# Reading a nanobody interface on a Psychrobacter DUF4258 protein

The binder covers a mixed surface of its target, a DUF4258 domain-containing protein from Psychrobacter. Helices and short strands supply a hydrophobic patch, bordered by charged side chains and the N-terminal loop.

Target: MLKPTYHFEKRIAQRGISRAMVKWTIDNGEIKGDKFITTRKIIRSIISKMNARITKLDRLKTKFKHFNVARLIDKARNRLLVQKKIALKILAKGGVVVVVDNAALITAYDVDSYKKY

Starting nanobody (VHH): QVQLQESGGGLVQAGDSLRLSCAASGRGFSLYRMGWFRQAPGKEREFVAASSSSTYYADSVKGRFTISRNNAKNTVYLQMNSLKPEDTAVYYCVAMLLGFGGEVSAPEDYDYWGQGTQVTVSS

Folding the sequences together gives this model.
């Protein structure tokens, strides 16, 4: 109880689930009861939208390459690339599920390992 | 992504009170430690207050500032009483995902930062 943070982080690290993966799943996952759920279908859909956004930003950067706004475009693009890297790691696990209870993180697991049970 | 927007800053006289608000967008607000940092010109970012299951305050503001939160409204507040010129700074709303360890007073441990709101306290 007093150290759910320490035990939670250690437990999910043993499953190859990082803080970034947990945040991504909370931000993007489907909410079902006490769970935030990402699946291959959800993740691929989001990556597809990210790729489209990156392409649009690349076109805008070419159009405005000599203006200060180009730095803002690069910042937005780099943020999407970081998020995409996290999404690809989650995809490699078949998705991640984050379980919560009364505003506390209880556990997280990858979908591929969960299917064994 | 959590996005944080501060409001309520302004110019006041020493001894006055101000209330800062921070609206959070995104999901899972209750999973976060919410807090406030401040930065005076030419100085490092300084921890002010944080709220999760407990509340935390920098020694310089204890007894004068009160942090509160409303999870239903995704909002955190900082009530600042007995303001001093030393309190003049840009105040940042911050959020840290709980469950991973993190030092309440360490700015590098906070995942999300607002744009800041200016508080100026004149003598």
């Amino acid at each position: 109880m007093l150290k759910p943070t320490y035990h939670f982080e250690k437990r999910i690290a043993q499953r190859g689930i990082s803080r970034a993966m947990v945040k991504w799943t909370i931000d993007n996952g489907e909410i079902k009861g006490d769970k935030f759920i990402t699946t291959r279908k959800i993740i691929r859909s989001i990556i597809s939208k990210m790729n489209a956004r990156i392409t649009k930003l690349d076109r805008l950067k070419t159009k405005f390459k000599h203006f200060n706004v180009a730095r803002l475009i690069d910042k937005a693009r780099n943020r999407l690339l970081v998020q995409k890297k996290i999404a690809l790691k989650i995809l490699a696990k078949g998705g991640v599920v984050v379980v919560v209870d009364n505003a506390a993180l209880i556990t997280a697991y990858d979908v591929d390992s969960y299917k064994k049970y | 992504q959590v996005q944080l927007q501060e409001s309520g800053g302004g110019l006041v006289q020493a001894g006055d009170s101000l209330r800062l608000s921070c609206a959070a967008s995104g999901r899972g607000f209750s999973l976060y430690r919410m807090g406030w940092f401040r930065q005076a010109p030419g100085k490092e970012r300084e921890f002010v207050a944080a709220s999760s299951s407990s509340t935390y305050y920098a020694d310089s503001v204890k007894g004068r500032f009160t942090i509160s939160r409303n999870n239903a409204k995704n909002t955190v507040y900082l009530q600042m009483n007995s303001l001093k010129p030393e309190d003049t700074a840009v105040y940042y709303c911050v959020a840290m995902l709980l469950g991973f360890g993190g030092e309440v007073s360490a700015p590098e441990d906070y995942d999300y930062w607002g744009q800041g709101t200016q508080v100026t306290v004149s003598s």

Numbering runs sequentially along each chain, with no antibody scheme. All structures and binding effects here are computed, and none is measured in a laboratory.

At the start, binder CDR1 lies against target I26, I31, F36 and A103, while CDR3 reaches F8, I12, R19 and K23. Swaps always refer to the binder. Each variant is compared with the parent, the best design so far.

## 1. L97F + G101S + D111S

These CDR3 swaps bring a large predicted loss. In the parent, L97 rests against target K23, I26 and L105, G101 grazes E9, and D111 forms salt bridges with target R19 and K23. The variant has no reliable pose. Crowding by phenylalanine and loss of the acid are both possible causes.

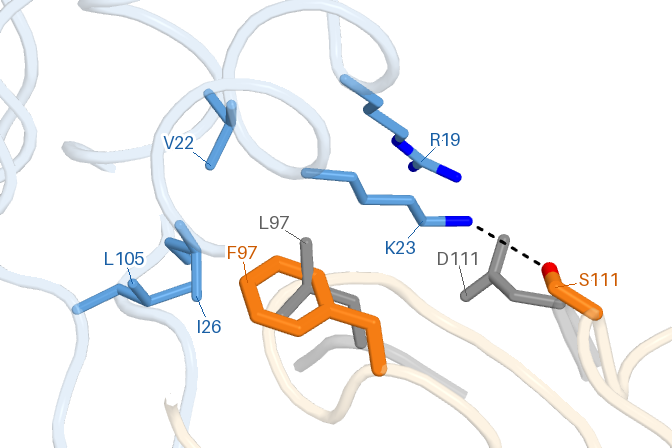
L97F and D111S near target R19, K23, I26 and L105, with old side chains gray, new ones orange and target residues blue. Here and below, any dashes link polar atoms that lie close in one sampled model; the description keeps to bonds found in a majority of the models.

## 2. L97F + F100Y + Y112R

The calculation strongly disfavors this CDR3 combination and cannot place it confidently. Binder F100 normally nestles among target F8, E9, I12, R19 and V22, where an added hydroxyl may fit poorly. Y112R puts a positive charge near target K23. L97F recurs, but again in company, so its share is unknown.

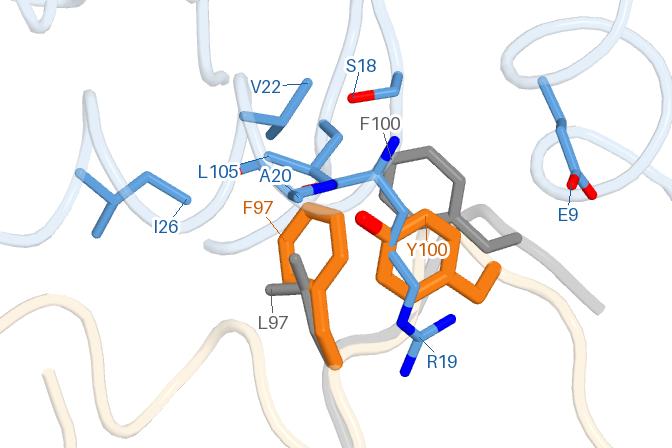
F100Y and L97F laid onto the parent's pose, near target E9, R19, V22 and I26.

## 3. L97I + F100D

This pair is predicted to weaken binding greatly, leaving no dependable pose. Aspartate replaces the CDR3 ring beside target F8 and I12, and burying a charge among such residues is usually costly. Isoleucine's branching may also alter the fit against target I26.

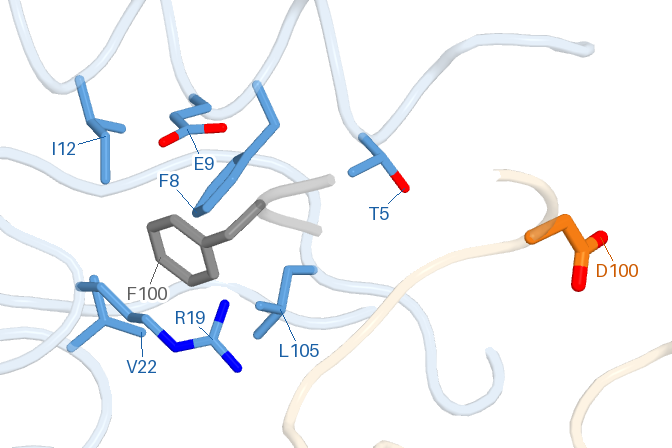
F100D laid onto the parent's pose, near target F8, E9, I12 and R19.

## 4. M96Y

M96Y, in CDR3, is favored by the calculation and becomes the parent. Methionine only brushes target R19, whereas tyrosine packs against it, as flat rings often do with arginine. Binder Y56 also gains contact with target M1, and the G101 backbone hydrogen-bonds to target E9, so the benefit may extend beyond the swapped site.

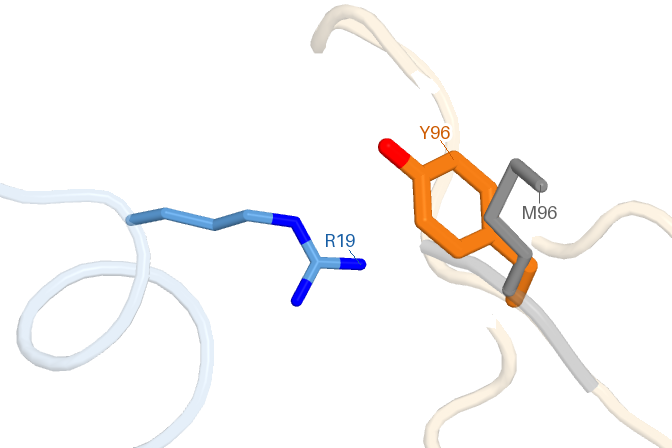
M96Y beside target R19.

## 5. R27Y

R27Y is predicted to be harmful. This CDR1 arginine hydrogen-bonds to the backbone of target I26 and G29 and lies along D27 and I31. Tyrosine packs against target I31 and F36 but loses those bonds, and the binder adopts a different pose. Arginine's long reach and hydrogen-bond donors probably anchor this edge.

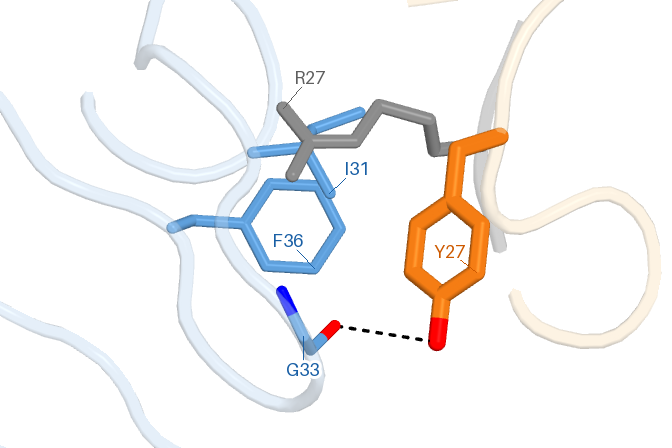
R27Y near target I31, G33 and F36, with the old binder laid onto the new pose.

## 6. Y96E + E103D

A large predicted loss follows these CDR3 swaps. They remove the ring beside target R19 and shorten the acid resting on target L2. With no trustworthy pose, the contacts cannot say which matters.

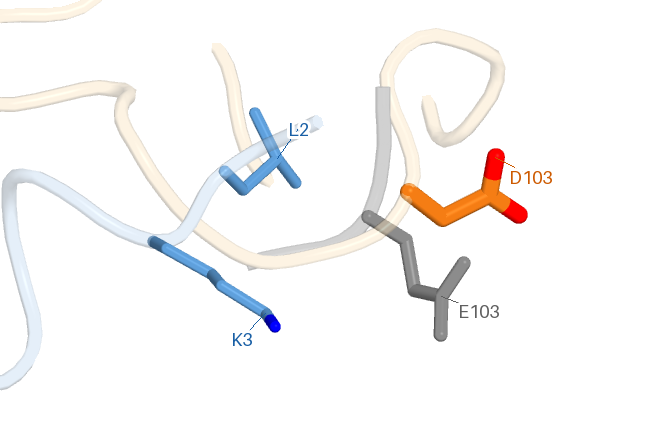
E103D near target L2 and K3.

## 7. S30E + G99H + F100W

This variant is heavily disfavored by the calculation, and its placement is uncertain. In CDR1, S30E replaces a serine bonded to the backbone of target N102. In CDR3, histidine and tryptophan add bulk near target F8, E9 and L105, which may overfill the space.

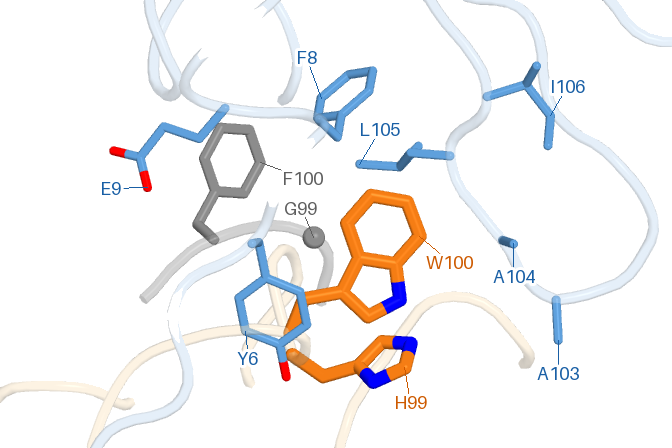
F100W and G99H laid onto the parent's pose, near target Y6, F8, E9 and L105.

## 8. R33Y + L98T + E103D

Together these give a predicted gain, and all are carried forward. In CDR1, R33 has no steady partner, while Y33 just reaches target Y6. In CDR3, T98 is as lightly engaged as leucine, but D103 keeps the contact with target L2 and adds a hydrogen bond to the M1 backbone.

Binder G99 gains a backbone bond with target E9, and Q1 loses its bond to target D27. No single swap can take the credit, though E103D, also present in variant 6, is evidently tolerated here.

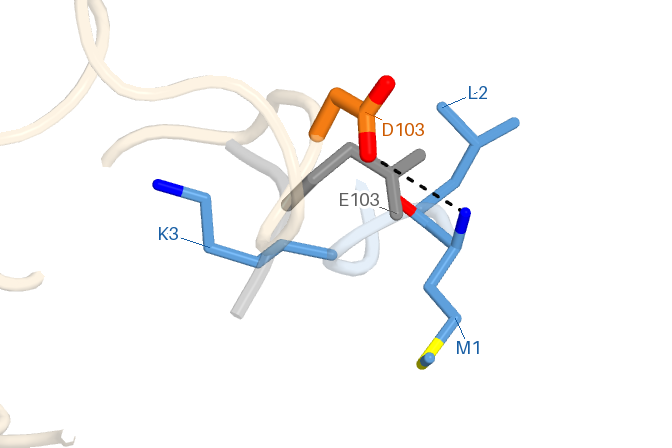
E103D beside target M1, L2 and K3.

## 9. S30R + Y96E

This pair is predicted to strengthen binding and becomes the parent. CDR1 R30 packs on target A103, which serine only skims. CDR3 position 96 trades tyrosine's contact, now with target K3, for salt bridges to R19 and K23. Binder Y33 takes up K3, while D111 gives up R19 and Y112 loses a bond to target D27.

An acid suits this basic patch. Yet Y96E also appears in variant 6, so its value seems to depend on the surrounding sequence.

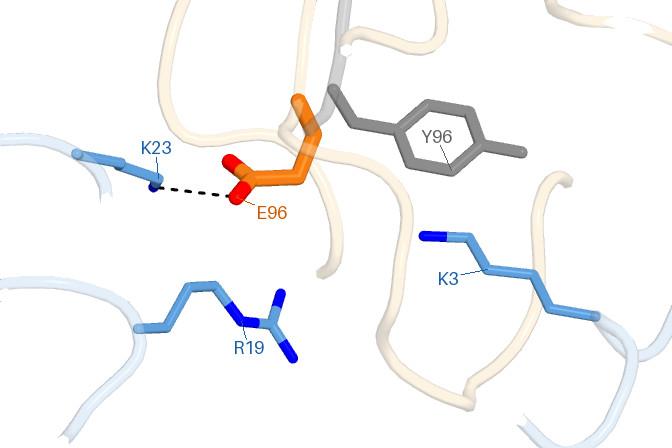
Y96E near target K3, R19 and K23.

## 10. R27K + E96W + D111Y

These swaps are predicted to be very harmful. CDR1 lysine fails to keep arginine's bonds to the backbone of target I26 and G29. Replacing both CDR3 acids with aromatics removes their salt bridges to target R19 and K23. The pose shifts, and binder L31 leaves target V100, A103 and A104. A new bridge from R30 to target D34 apparently cannot compensate.

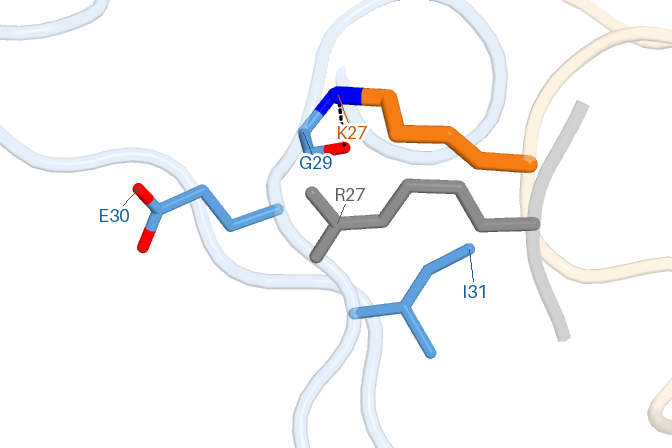
R27K near target G29, E30 and I31, with the old binder laid onto the new pose.

## 11. S52G

S52G, in CDR2, is predicted to be helpful and is kept. Neither residue contacts the target steadily, so the effect is presumably indirect. Neighboring S53 gains a hydrogen bond to target Y6, and binder T98 settles onto target L105. Glycine's flexibility may let the loops seat better.

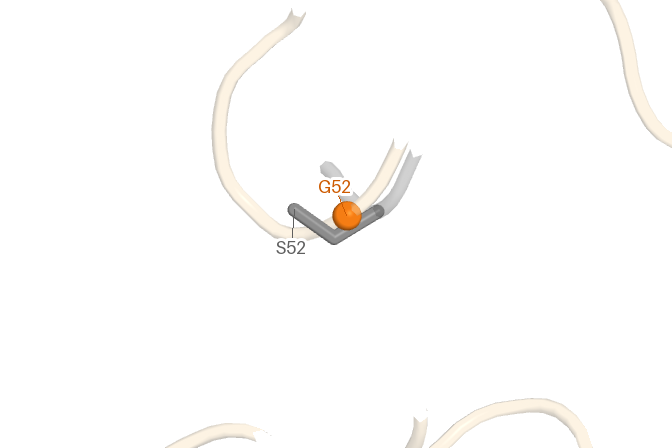
S52G, with no target residue close enough to be drawn.

## 12. T98S + G101L

The calculation disfavors this CDR3 pair. Serine lacks threonine's methyl group and exchanges packing on target L105 for a bond to the A103 backbone. L101 loses glycine's backbone bond to target E9 and finds no steady partner. Binder F100 gains contacts with target V22 and K23, while L31 loses L105, suggesting a less suitable loop arrangement.

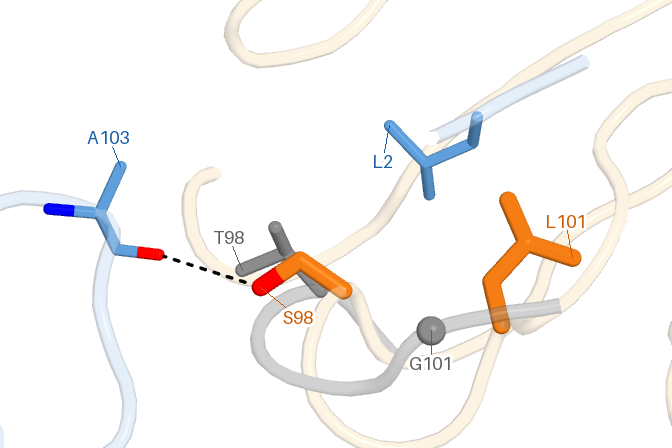
G101L and T98S near target L2 and A103, with the old binder laid onto the new pose.

## 13. G99Y

This single CDR3 swap produces a large predicted loss. Glycine sits lightly beside target Y6, F8 and E9. Tyrosine packs on target Y6, A103, A104 and L105 and bonds to the A103 backbone, but binder R27 loses packing on target I26 and F36, and R30 on N102. The ring may displace CDR1, so new local contacts need not improve the whole interface.

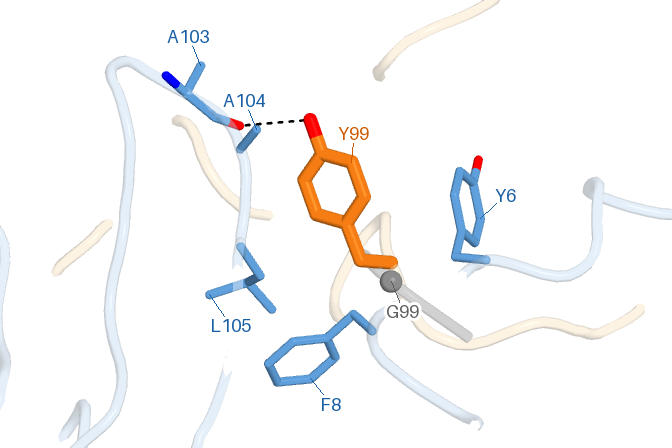
G99Y among target Y6, F8, A103, A104 and L105.

## 14. L97M + D109S + Y112R

Binding is predicted to weaken sharply with these CDR3 swaps. Methionine retains leucine's contacts with target K23, I26 and L105 and adds a backbone bond to K3, but loses V22. Positions 109 and 112 lose their faint contacts, and binder E96 loses its bridge to target R19. Removing an acid and adding arginine near a basic patch plausibly contributes.

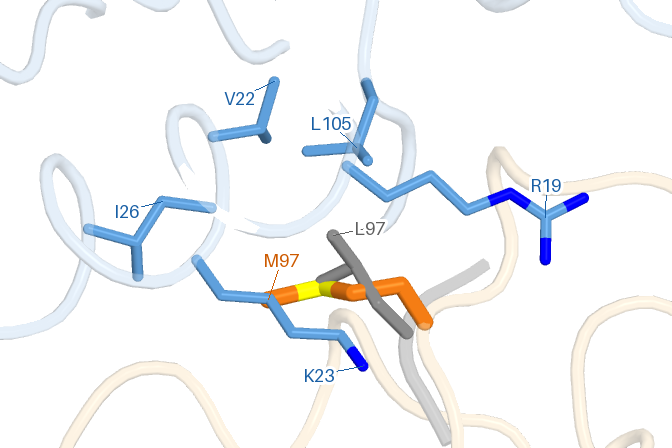
L97M near target R19, V22, K23, I26 and L105.

## 15. S105T

S105T is predicted to be harmless, with no clear benefit, so the parent stays. At this CDR3 position, threonine's extra methyl turns a glancing contact with target M1 into packing, which seems to count for little.

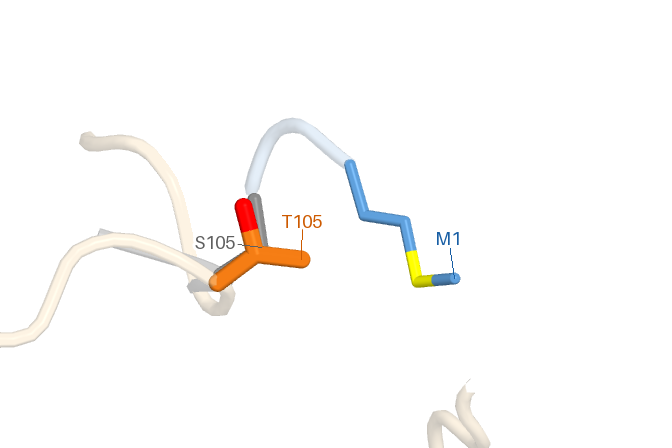
S105T beside target M1.

## 16. Y33H + D109N

The result is a predicted loss. CDR1 Y33 now packs on target K3 and hydrogen-bonds to Y6, and the shorter histidine hardly reaches either. CDR3 N109 gains a backbone bond to target R19 but gives up a negative charge, while binder E96 switches from target K23 to K3. Either swap could be responsible.

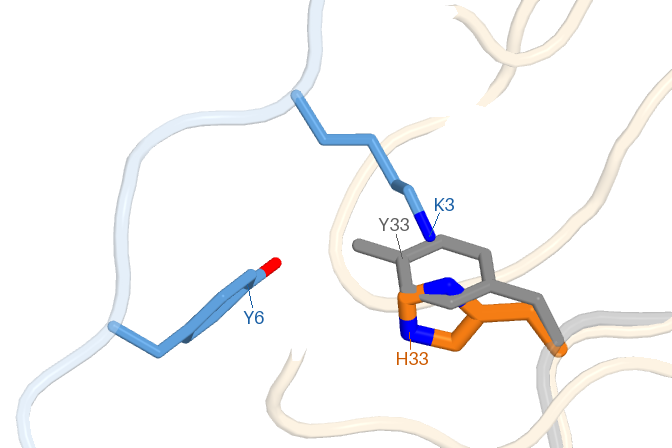
Y33H near target K3 and Y6.

## 17. L31I + T98I + F100I

This variant is strongly disfavored by the calculation. At CDR1 position 31, isoleucine keeps target V100 and A103 but loses A104 and L105. In CDR3, I98 moves from target L105 to Y6, and I100 keeps R19 while losing phenylalanine's packing on F8, E9 and I12. Shape appears to matter as well as hydrophobicity.

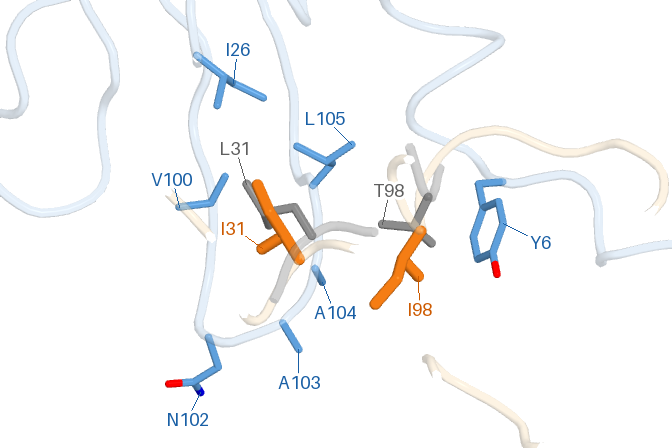
L31I and T98I near target Y6, V100, A103, A104 and L105.

## The best design

Variant 11 is the overall best, carrying S30R + R33Y + S52G + M96E + L98T + E103D relative to the start. It has a confidently modelled interface and a large predicted gain over the starting nanobody.

Final sequence: QVQLQESGGGLVQAGDSLRLSCAASGRGFRLYYMGWFRQAPGKEREFVAASGSSTYYADSVKGRFTISRNNAKNTVYLQMNSLKPEDTAVYYCVAELTGFGGDVSAPEDYDYWGQGTQVTVSS

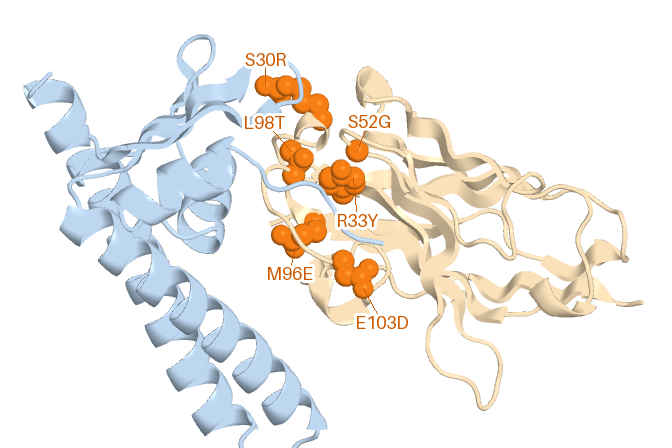
The final complex, with the target pale blue, the binder pale orange and side chains that differ from the start as orange spheres.

## What this target wants

The predictions favor a hydrophobic center: binder L31 against target V100 and A103 to L105, L97 against V22, I26 and L105, and F100 against F8 and I12. Every variant replacing one of these is disfavored, though always alongside other swaps.

Around that center, they favor arginine at binder position 27 to bond with the backbone of target I26 and G29, and acids at 96 and 111 facing target R19 and K23. Binder Y33 and S53 provide hydrogen bonds to target Y6, D103 bonds to the M1 backbone, and R30 lies along target N102 and A103. Glycine is favored at binder positions 52 and 99, and probably 101.

The calculations argue against tyrosine at 27 or 99 and, less certainly, against reshaping the hydrophobic side chains or stripping negative charge from CDR3.